# Engineering a Nanobody Against Ribonuclease HI

The target was ribonuclease HI from Sphingomonadaceae.

Target sequence: MSSVPLKLFFDGGCRPNPGRIEIGVVVRGVTHILDDCGHGTNSDAEWLAAIHALRVARELGAVSVDLRGDSALVVGQARGTARCRSAELRAHRDAFQTLAATFETVKIRHVGRSHNLAGIALARLHPR

Starting nanobody, numbered sequentially rather than by an antibody scheme: EVQLVESGGGLVQAGGSLRLSCVASGITAFKYGSAWYRQPPGNERDWVATIYFEVPVYADSVKGRFTVSRDNAKNTLYLQMNSLEPEDTATYYCWDRKSGIWGQGTLVTVSS

Structure prediction before any mutation:
């Protein structure tokens, strides 16, 4: 049985960088924010958000997933088109890929910041 | 006060096993990519294993021999080390991403 992939937006960041990590996932109009995921860089935060998006999808019973994020680097690393140059980045990627393998399909794509619902949700925590 | 305390290190012959524990107090720990590192004598600290929520990942040098896990009820991170080799000799440190804190380390010595 094929089904329509579950669309999830993910975003992560820290302010300052490095600093306290915040991540967000948006799926079916519902926002999932973790506003204190410890310490790291923007790359750590984006990866944790991608990993968390897969966990949310699994809790929702999805078998096919369409992930959208606004970090071209993390999307490229997850797709294998950009290198992970440190052990820490490879650890993030390996964790993502291990979890992704539990789904029938996982697609991950880049979207612009204005189209990333998770980034919009996170920005509301820090009014300008 | 937030603390991480490692235990379970010691002297073991090659081929042996040890289980390291890292107990956190003062914070709920080990949820967001917490890790084990090791520092061989006279060398820099090397990454060993990380656990992201329930997903473990390992350095190539320890895959198949080491298992990282956590017990949320005990606020504890574990490292099960099997088939130990002399090059595994190091001080082992736990690190918790939530707190950003390192433990004080536990020495593992593997004799040939």
């Amino acid at each position: 049985m094929s089904s329509v992939p579950l669309k999830l937006f993910f975003d992560g960041g820290c302010r300052p960088n490095p600093g306290r990590i915040e991540i967000g996932v948006v799926v079916r109009g519902v926002t999932h924010i973790l506003d204190d995921c410890g310490h790291g860089t923007n790359s750590d935060a984006e990866w944790l958000a991608a990993i968390h998006a897969l966990r949310v999808a699994r809790e929702l019973g999805a078998v096919s997933v369409d992930l959208r994020g606004d970090s071209a680097l993390v999307v490229g690393q997850a797709r294998g088109t950009a290198r992970c140059r440190s052990a820490e980045l490879r650890a993030h990627r390996d964790a993502f890929q291990t979890l992704a393998a539990t789904f029938e399909t996982v697609k991950i794509r880049h979207v612009g910041r204005s189209h990333n619902l998770a980034g919009i949700a996170l920005a509301r925590l820090h009014p300008r | 006060e937030v603390q991480l305390v490692e235990s379970g290190g010691g002297l073991v012959q090659a081929g042996g096993s040890l289980r390291l524990s890292c107990v956190a107090s003062g914070i709920t720990a080990f949820k967001y990519g917490s890790a084990w590192y090791r520092q061989p004598p006279g060398n820099e600290r090397d990454w060993v294993a990380t656990i992201y929520f329930e997903v473990p990942v390992y350095a190539d040098s320890v895959k198949g021999r080491f298992t990282v896990s956590r017990d949320n009820a005990k606020n504890t991170l574990y490292l099960q080390m099997n088939s130990l080799e002399p090059e595994d000799t190091a001080t082992y440190y736990c690190w918790d991403r939530k707190s950003g804190i390192w433990g004080q380390g536990t020495l593992v010595t593997v004799s040939s």

All structures and outcomes were computed rather than measured, and reflect how a structure prediction model judged each variant's interface.

## CDR2 and the target's helices

Candidate 1 made the CDR2 change Y52R, which was predicted to be strongly deleterious. In the starting design, the binder's Tyr52 lay against the target's helical residues Leu48, Ile51, Ala91, His92 and Ala95, and hydrogen-bonded to the side chain and backbone of His92. The arginine variant could not be placed reliably on the target. A flexible, charged side chain was probably a poor substitute for a ring on this largely nonpolar patch.

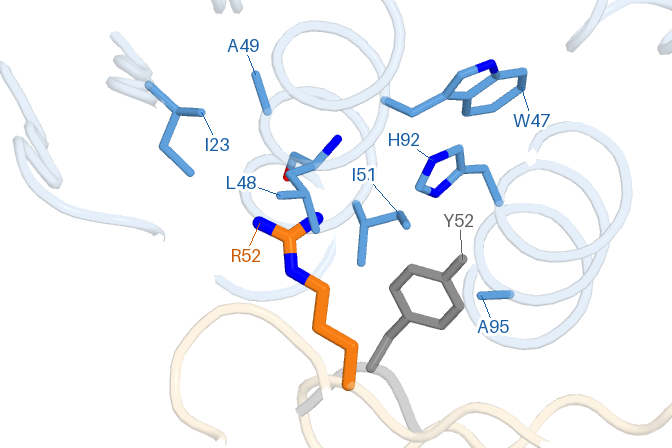
Y52R laid onto the starting pose near target Leu48, Ile51 and His92, with the old side chain gray, the new one orange and target residues blue. These views use one predicted model apiece and draw its polar contacts as dashes; some don't hold up in repeat predictions, and the text doesn't count them.

Candidate 2 combined F53Y and V57I in CDR2 and ranked worse than the current lead, still the starting design. The binder's Phe53 had rested on target Ile51 and Arg55; Tyr53 kept Arg55, left Ile51 and hydrogen-bonded to target His52. Ile57 covered target Ala91, Asp94 and Ala95, as valine had. Nearby, binder Tyr52 lost its contact with Ala91 and its bond to the His92 backbone, and binder Lys98 lost its salt bridge to target Asp36. The added bulk may have shifted the nanobody's seating.

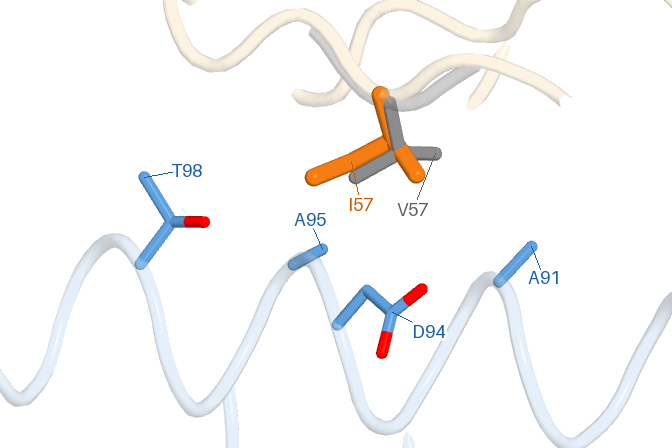
V57I beside target Ala91, Asp94, Ala95 and Thr98.

For candidate 3, Y32H in CDR1 with Y52F, the predicted effect was strongly negative. The binder's Tyr32 had leaned on target Cys37, but the variant gave no dependable pose for comparison. Phenylalanine at 52 lacked the hydroxyl available for bonding to target His92, a plausible cost that could not be separated from that of Y32H.

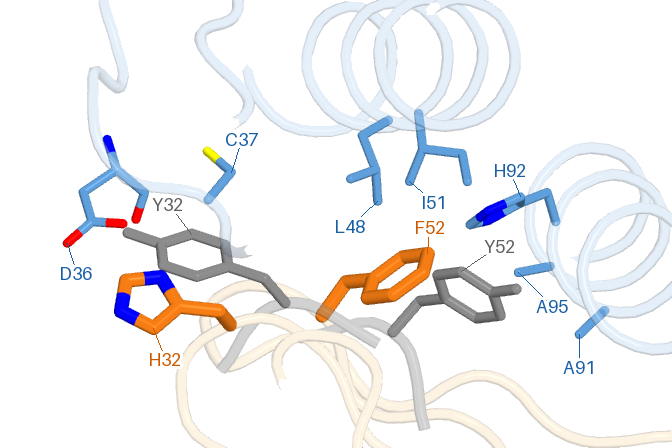
Y52F and Y32H with target Cys37, Leu48, Ile51 and His92.

## CDR3 and the target's strand

Candidate 4 paired F53D with the CDR3 change R97Y and ranked far worse. The binder's Arg97 had lain on target Gly38, hydrogen-bonded to the backbone of His39 in the same strand, and formed a salt bridge with the helical Asp44. No reliable complex emerged. Tyrosine could not supply that charge pairing, and aspartate brought a charge to a position facing target Ile51, so either change could have been responsible.

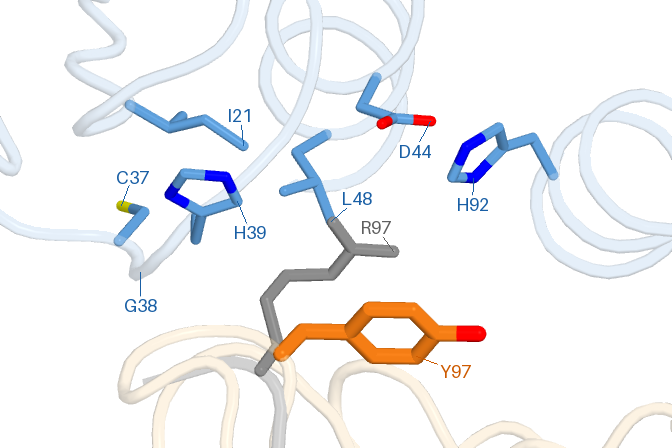
R97Y laid onto the starting pose near target Gly38, His39 and Asp44.

Candidate 5, carrying Y32W and R97T, was predicted to be severely damaging, and its binding mode was unresolved. Threonine was short and uncharged, unable to replace the salt bridge to target Asp44, while tryptophan may have crowded the surface at target Cys37.

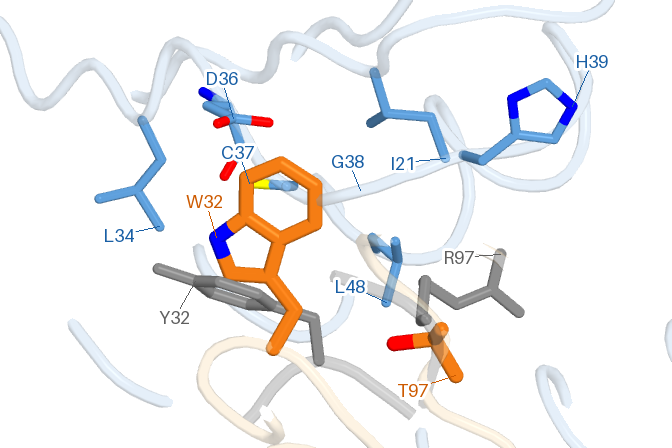
R97T and Y32W laid onto the starting pose beside target Cys37, Gly38 and His39.

Candidate 6 introduced Y32Q and R97S and was expected to reduce affinity sharply. Again the nanobody had no trustworthy placement. These polar side chains removed the ring against target Cys37 and the charge facing Asp44. The recurring losses suggested that binder Arg97 mattered, although it was never changed alone.

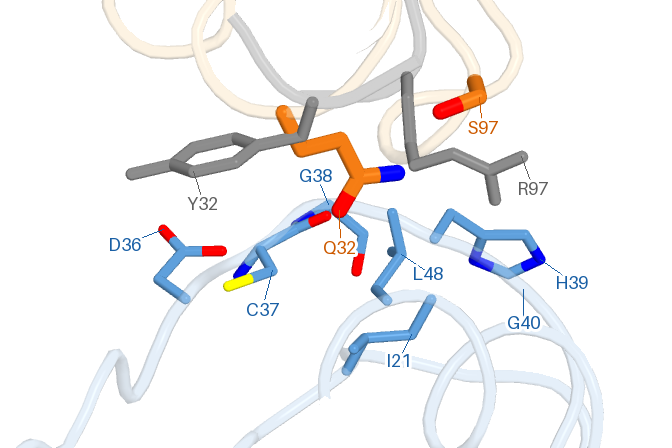
R97S and Y32Q laid onto the starting pose along target Asp36 to Gly40.

## Contacts across the CDR loops

Candidate 7 joined Y52T to R97W and ranked worse. Thr52 only grazed target Leu48 and Ile51, giving up tyrosine's broad packing and hydrogen bonds. Trp97 lay against target Ile21, Asp44 and His92 without arginine's polar bonds. Its large ring may have partly compensated by reaching His92, which would fit a loss milder than that of Y52R.

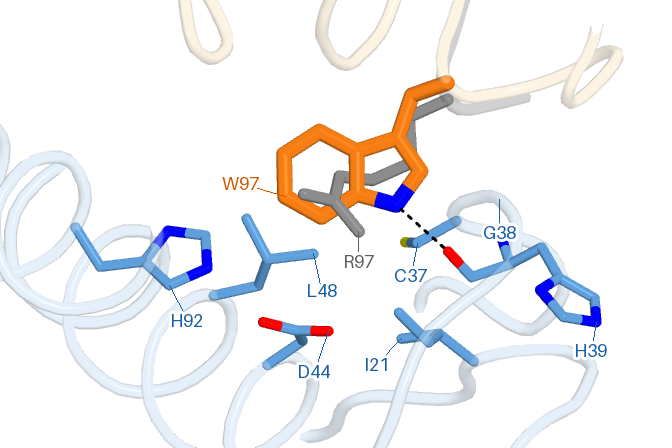
R97W among target Ile21, Asp44, Leu48 and His92.

Candidate 8, with Y32F and V55I, was predicted to be neutral and was not carried forward. Phe32 still met target Cys37, and Ile55 in CDR2 covered target Ala95, Thr98 and Leu99 just as valine had, although binder Arg97 slipped off target Gly38. Apparently the hydroxyl at 32 was dispensable and there was room for a slightly larger aliphatic group at 55.

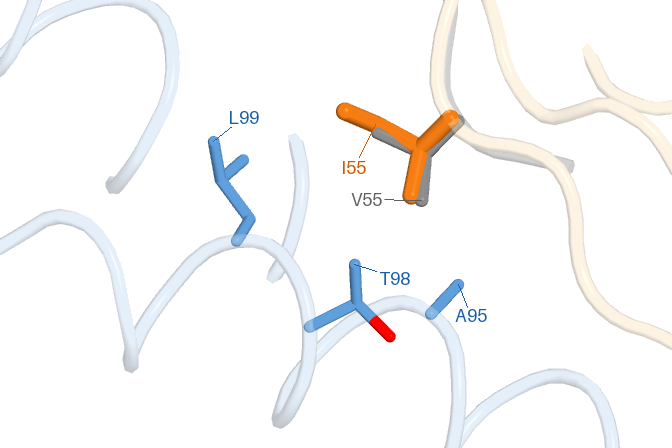
V55I beside target Ala95, Thr98 and Leu99.

Candidate 9 exchanged neighboring rings through Y52F and F53Y, and the predicted effect was strongly negative. The model could not settle on a pose. The exchange merely moved a hydroxyl from the ring facing target His92 to the ring facing target Ile51 and Arg55, suggesting that aromatic character alone was insufficient here.

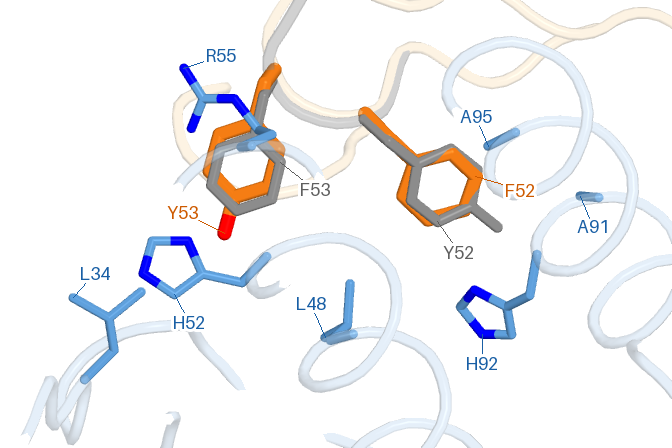
Y52F and F53Y with target Leu48, His52, Arg55 and His92.

Candidate 10 combined Y32W with Y52K and ranked far worse, with no credible arrangement of the complex. Like arginine, lysine put a flexible cation where a ring had covered target Leu48 and Ile51. The tryptophan near target Cys37 may have added to the penalty.

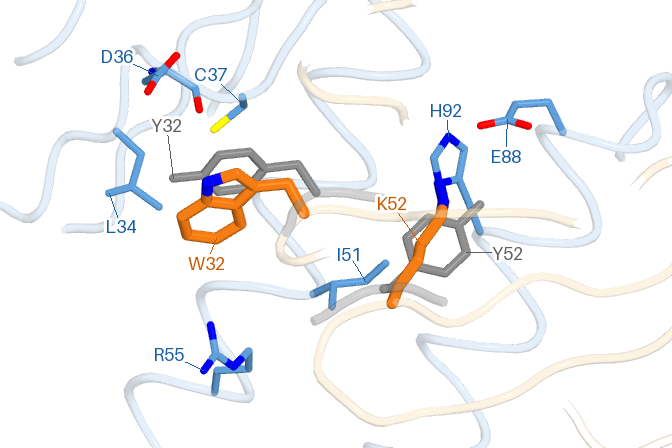
Y52K and Y32W with target Cys37, Ile51, Glu88 and His92.

## Around the target's Asp36 and Arg55

Candidate 11 made E54D in CDR2 and K98Y in CDR3. It was predicted to be beneficial and became the current lead. The binder's Glu54 had formed salt bridges with target Arg55 and Arg58, whereas the shorter Asp54 barely reached Arg55. Tyr98 gave up lysine's salt bridge to target Asp36 but still packed against and hydrogen-bonded to that residue, and added a backbone hydrogen bond with target Arg20. Binder Arg97 also gained contact with target Leu48. The new contacts may have outweighed the lost charge pairs, but neither change could be credited alone.

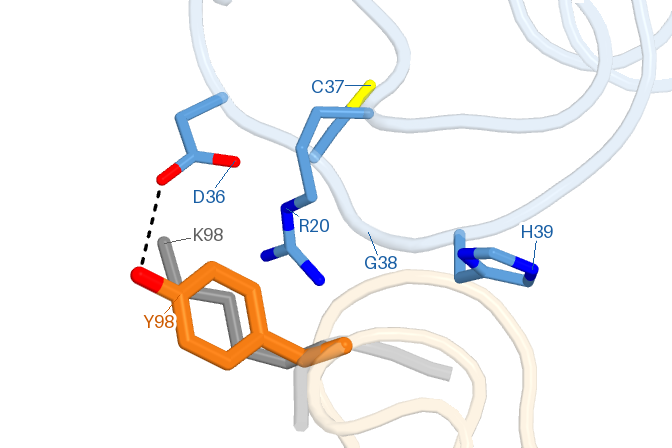
K98Y near target Arg20, Asp36 and Cys37.

Candidate 12 added Y52K and F53M to this lead and was predicted to be strongly deleterious. Its position on the target was uncertain. Flexible chains had replaced the rings facing target Ile51, Arg55 and His92, and a positive charge at binder position 52 again seemed ill suited to the helical surface.

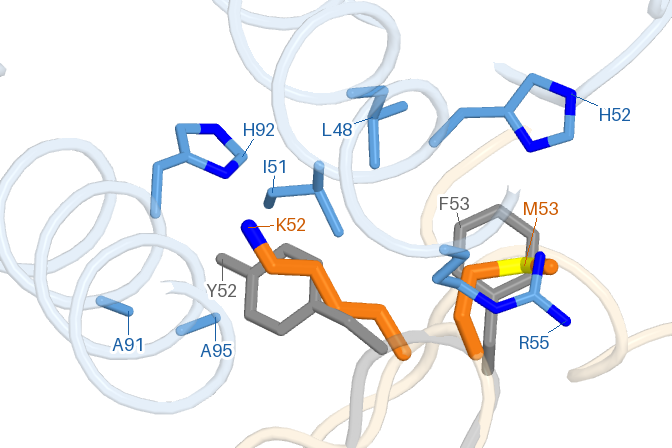
Y52K and F53M laid onto the preceding lead's pose near target Ile51, Arg55 and His92.

Candidate 13 combined G33A in CDR1 with the reversion Y98K, ranked better and became the current lead. Lys98 gave up the bond to target Arg20 but recovered its salt bridge to Asp36 and its hydrogen bond to that residue's backbone. Binder Phe53 gained contact with target His52, and binder Arg97 traded target Leu48 for Ile21.

Neither glycine nor alanine at 33 touched the target consistently, so any contribution was presumably indirect, perhaps a stiffening of CDR1. Since opposite changes at 98 had each accompanied a gain, no preference between lysine and tyrosine was established.

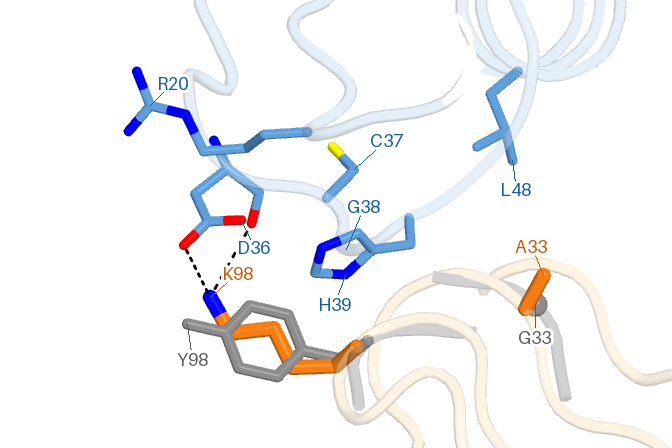
Y98K and G33A with target Arg20, Asp36 and Leu48.

## The surface around the target's Ile51

Candidate 14 made the single change F53W, was expected to enhance affinity and became the current lead. In the preceding lead, binder Phe53 had touched target Leu34, Leu48, Ile51, His52 and Arg55. Trp53 kept the helical contacts and reached the strand residue Ile23 in place of Leu34. The larger indole probably filled the space between helix and strand more completely, and here the gain belonged to one change.

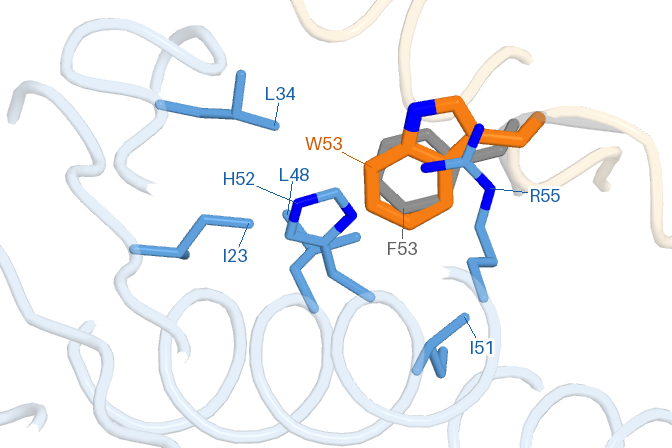
F53W among target Ile23, Leu34, Leu48, Ile51, His52 and Arg55.

Candidate 15, bearing W53L and K98S, ranked far worse. Leu53 retained only target Arg55, while Ser98 merely brushed target Asp36, Cys37 and Gly38, without lysine's polar bonds. Other binder residues lost contacts too: framework Tyr37 with target Glu88, framework Trp47 with target Ala87, and Arg97 with target Ile21. Shrinking both side chains appeared to loosen the wider interface.

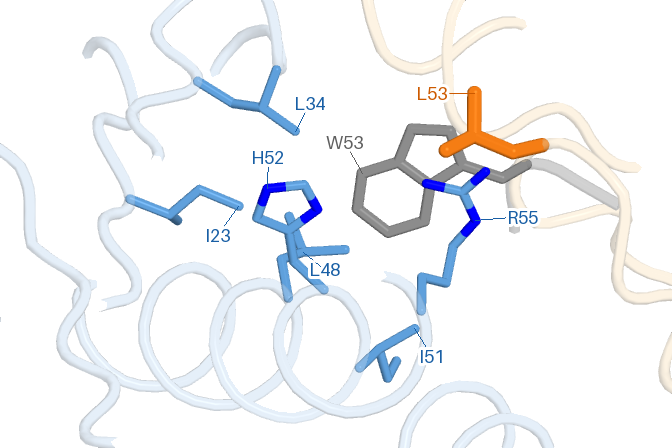
W53L with target Ile23, Leu48, Ile51 and Arg55.

Candidate 16 introduced W53Y and V57F and was predicted to be severely damaging. No reliable pose was available to explain the loss. Tyrosine offered less nonpolar surface than tryptophan, and phenylalanine may have been too large for valine's place against target Ala91, Asp94 and Ala95.

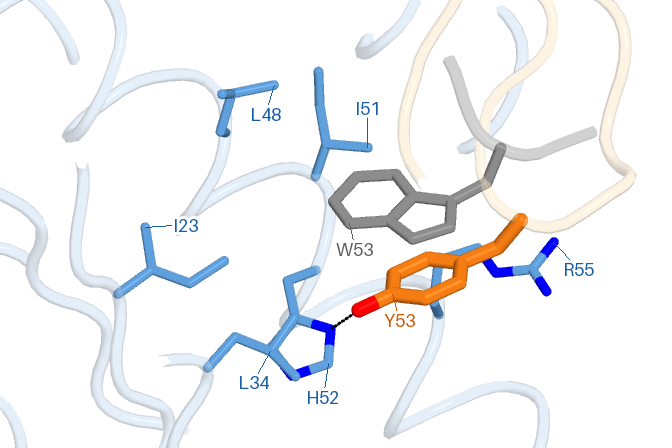
W53Y with target Ile23, Ile51, His52 and Arg55.

## What the target wants from a binder

The best design was candidate 14, which carried G33A, F53W and E54D. It ranked far better than the start, and its interface was predicted with confidence.

Final sequence: EVQLVESGGGLVQAGGSLRLSCVASGITAFKYASAWYRQPPGNERDWVATIYWDVPVYADSVKGRFTVSRDNAKNTLYLQMNSLEPEDTATYYCWDRKSGIWGQGTLVTVSS

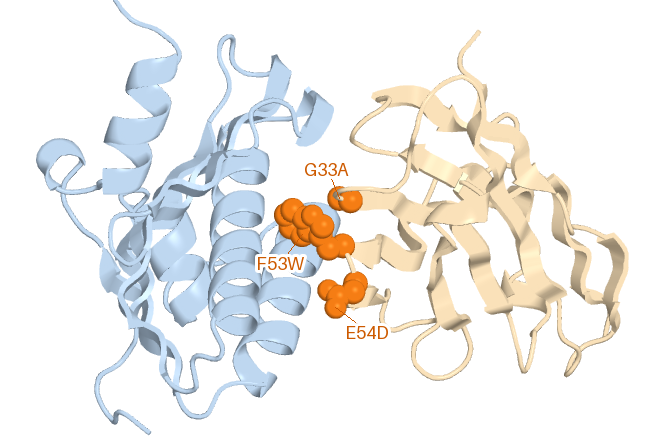
The final complex, with the target pale blue, the binder pale orange and the side chains changed by G33A, F53W and E54D as orange spheres.

The predictions favored an aromatic center in CDR2: tyrosine at binder position 52, to pack on the helices and hydrogen-bond to target His92, and tryptophan at 53, to span target Ile23, Leu48 and Ile51. Compact aliphatic residues suited binder positions 55 and 57, and a ring at 32 covered target Cys37.

Around this center, the favored design matched the target's charges, pairing binder Arg97 with Asp44, binder Lys98 with Asp36, and binder Asp54, in the final model, with Arg58. The individual benefits of the binder's Ala33, Asp54 and Lys98 remained unresolved.

The predictions argued most directly against a positive charge at binder position 52. On the weaker evidence of paired changes, they also discouraged removing that tyrosine's hydroxyl, placing smaller or more polar residues at 53, enlarging 57 and replacing Arg97.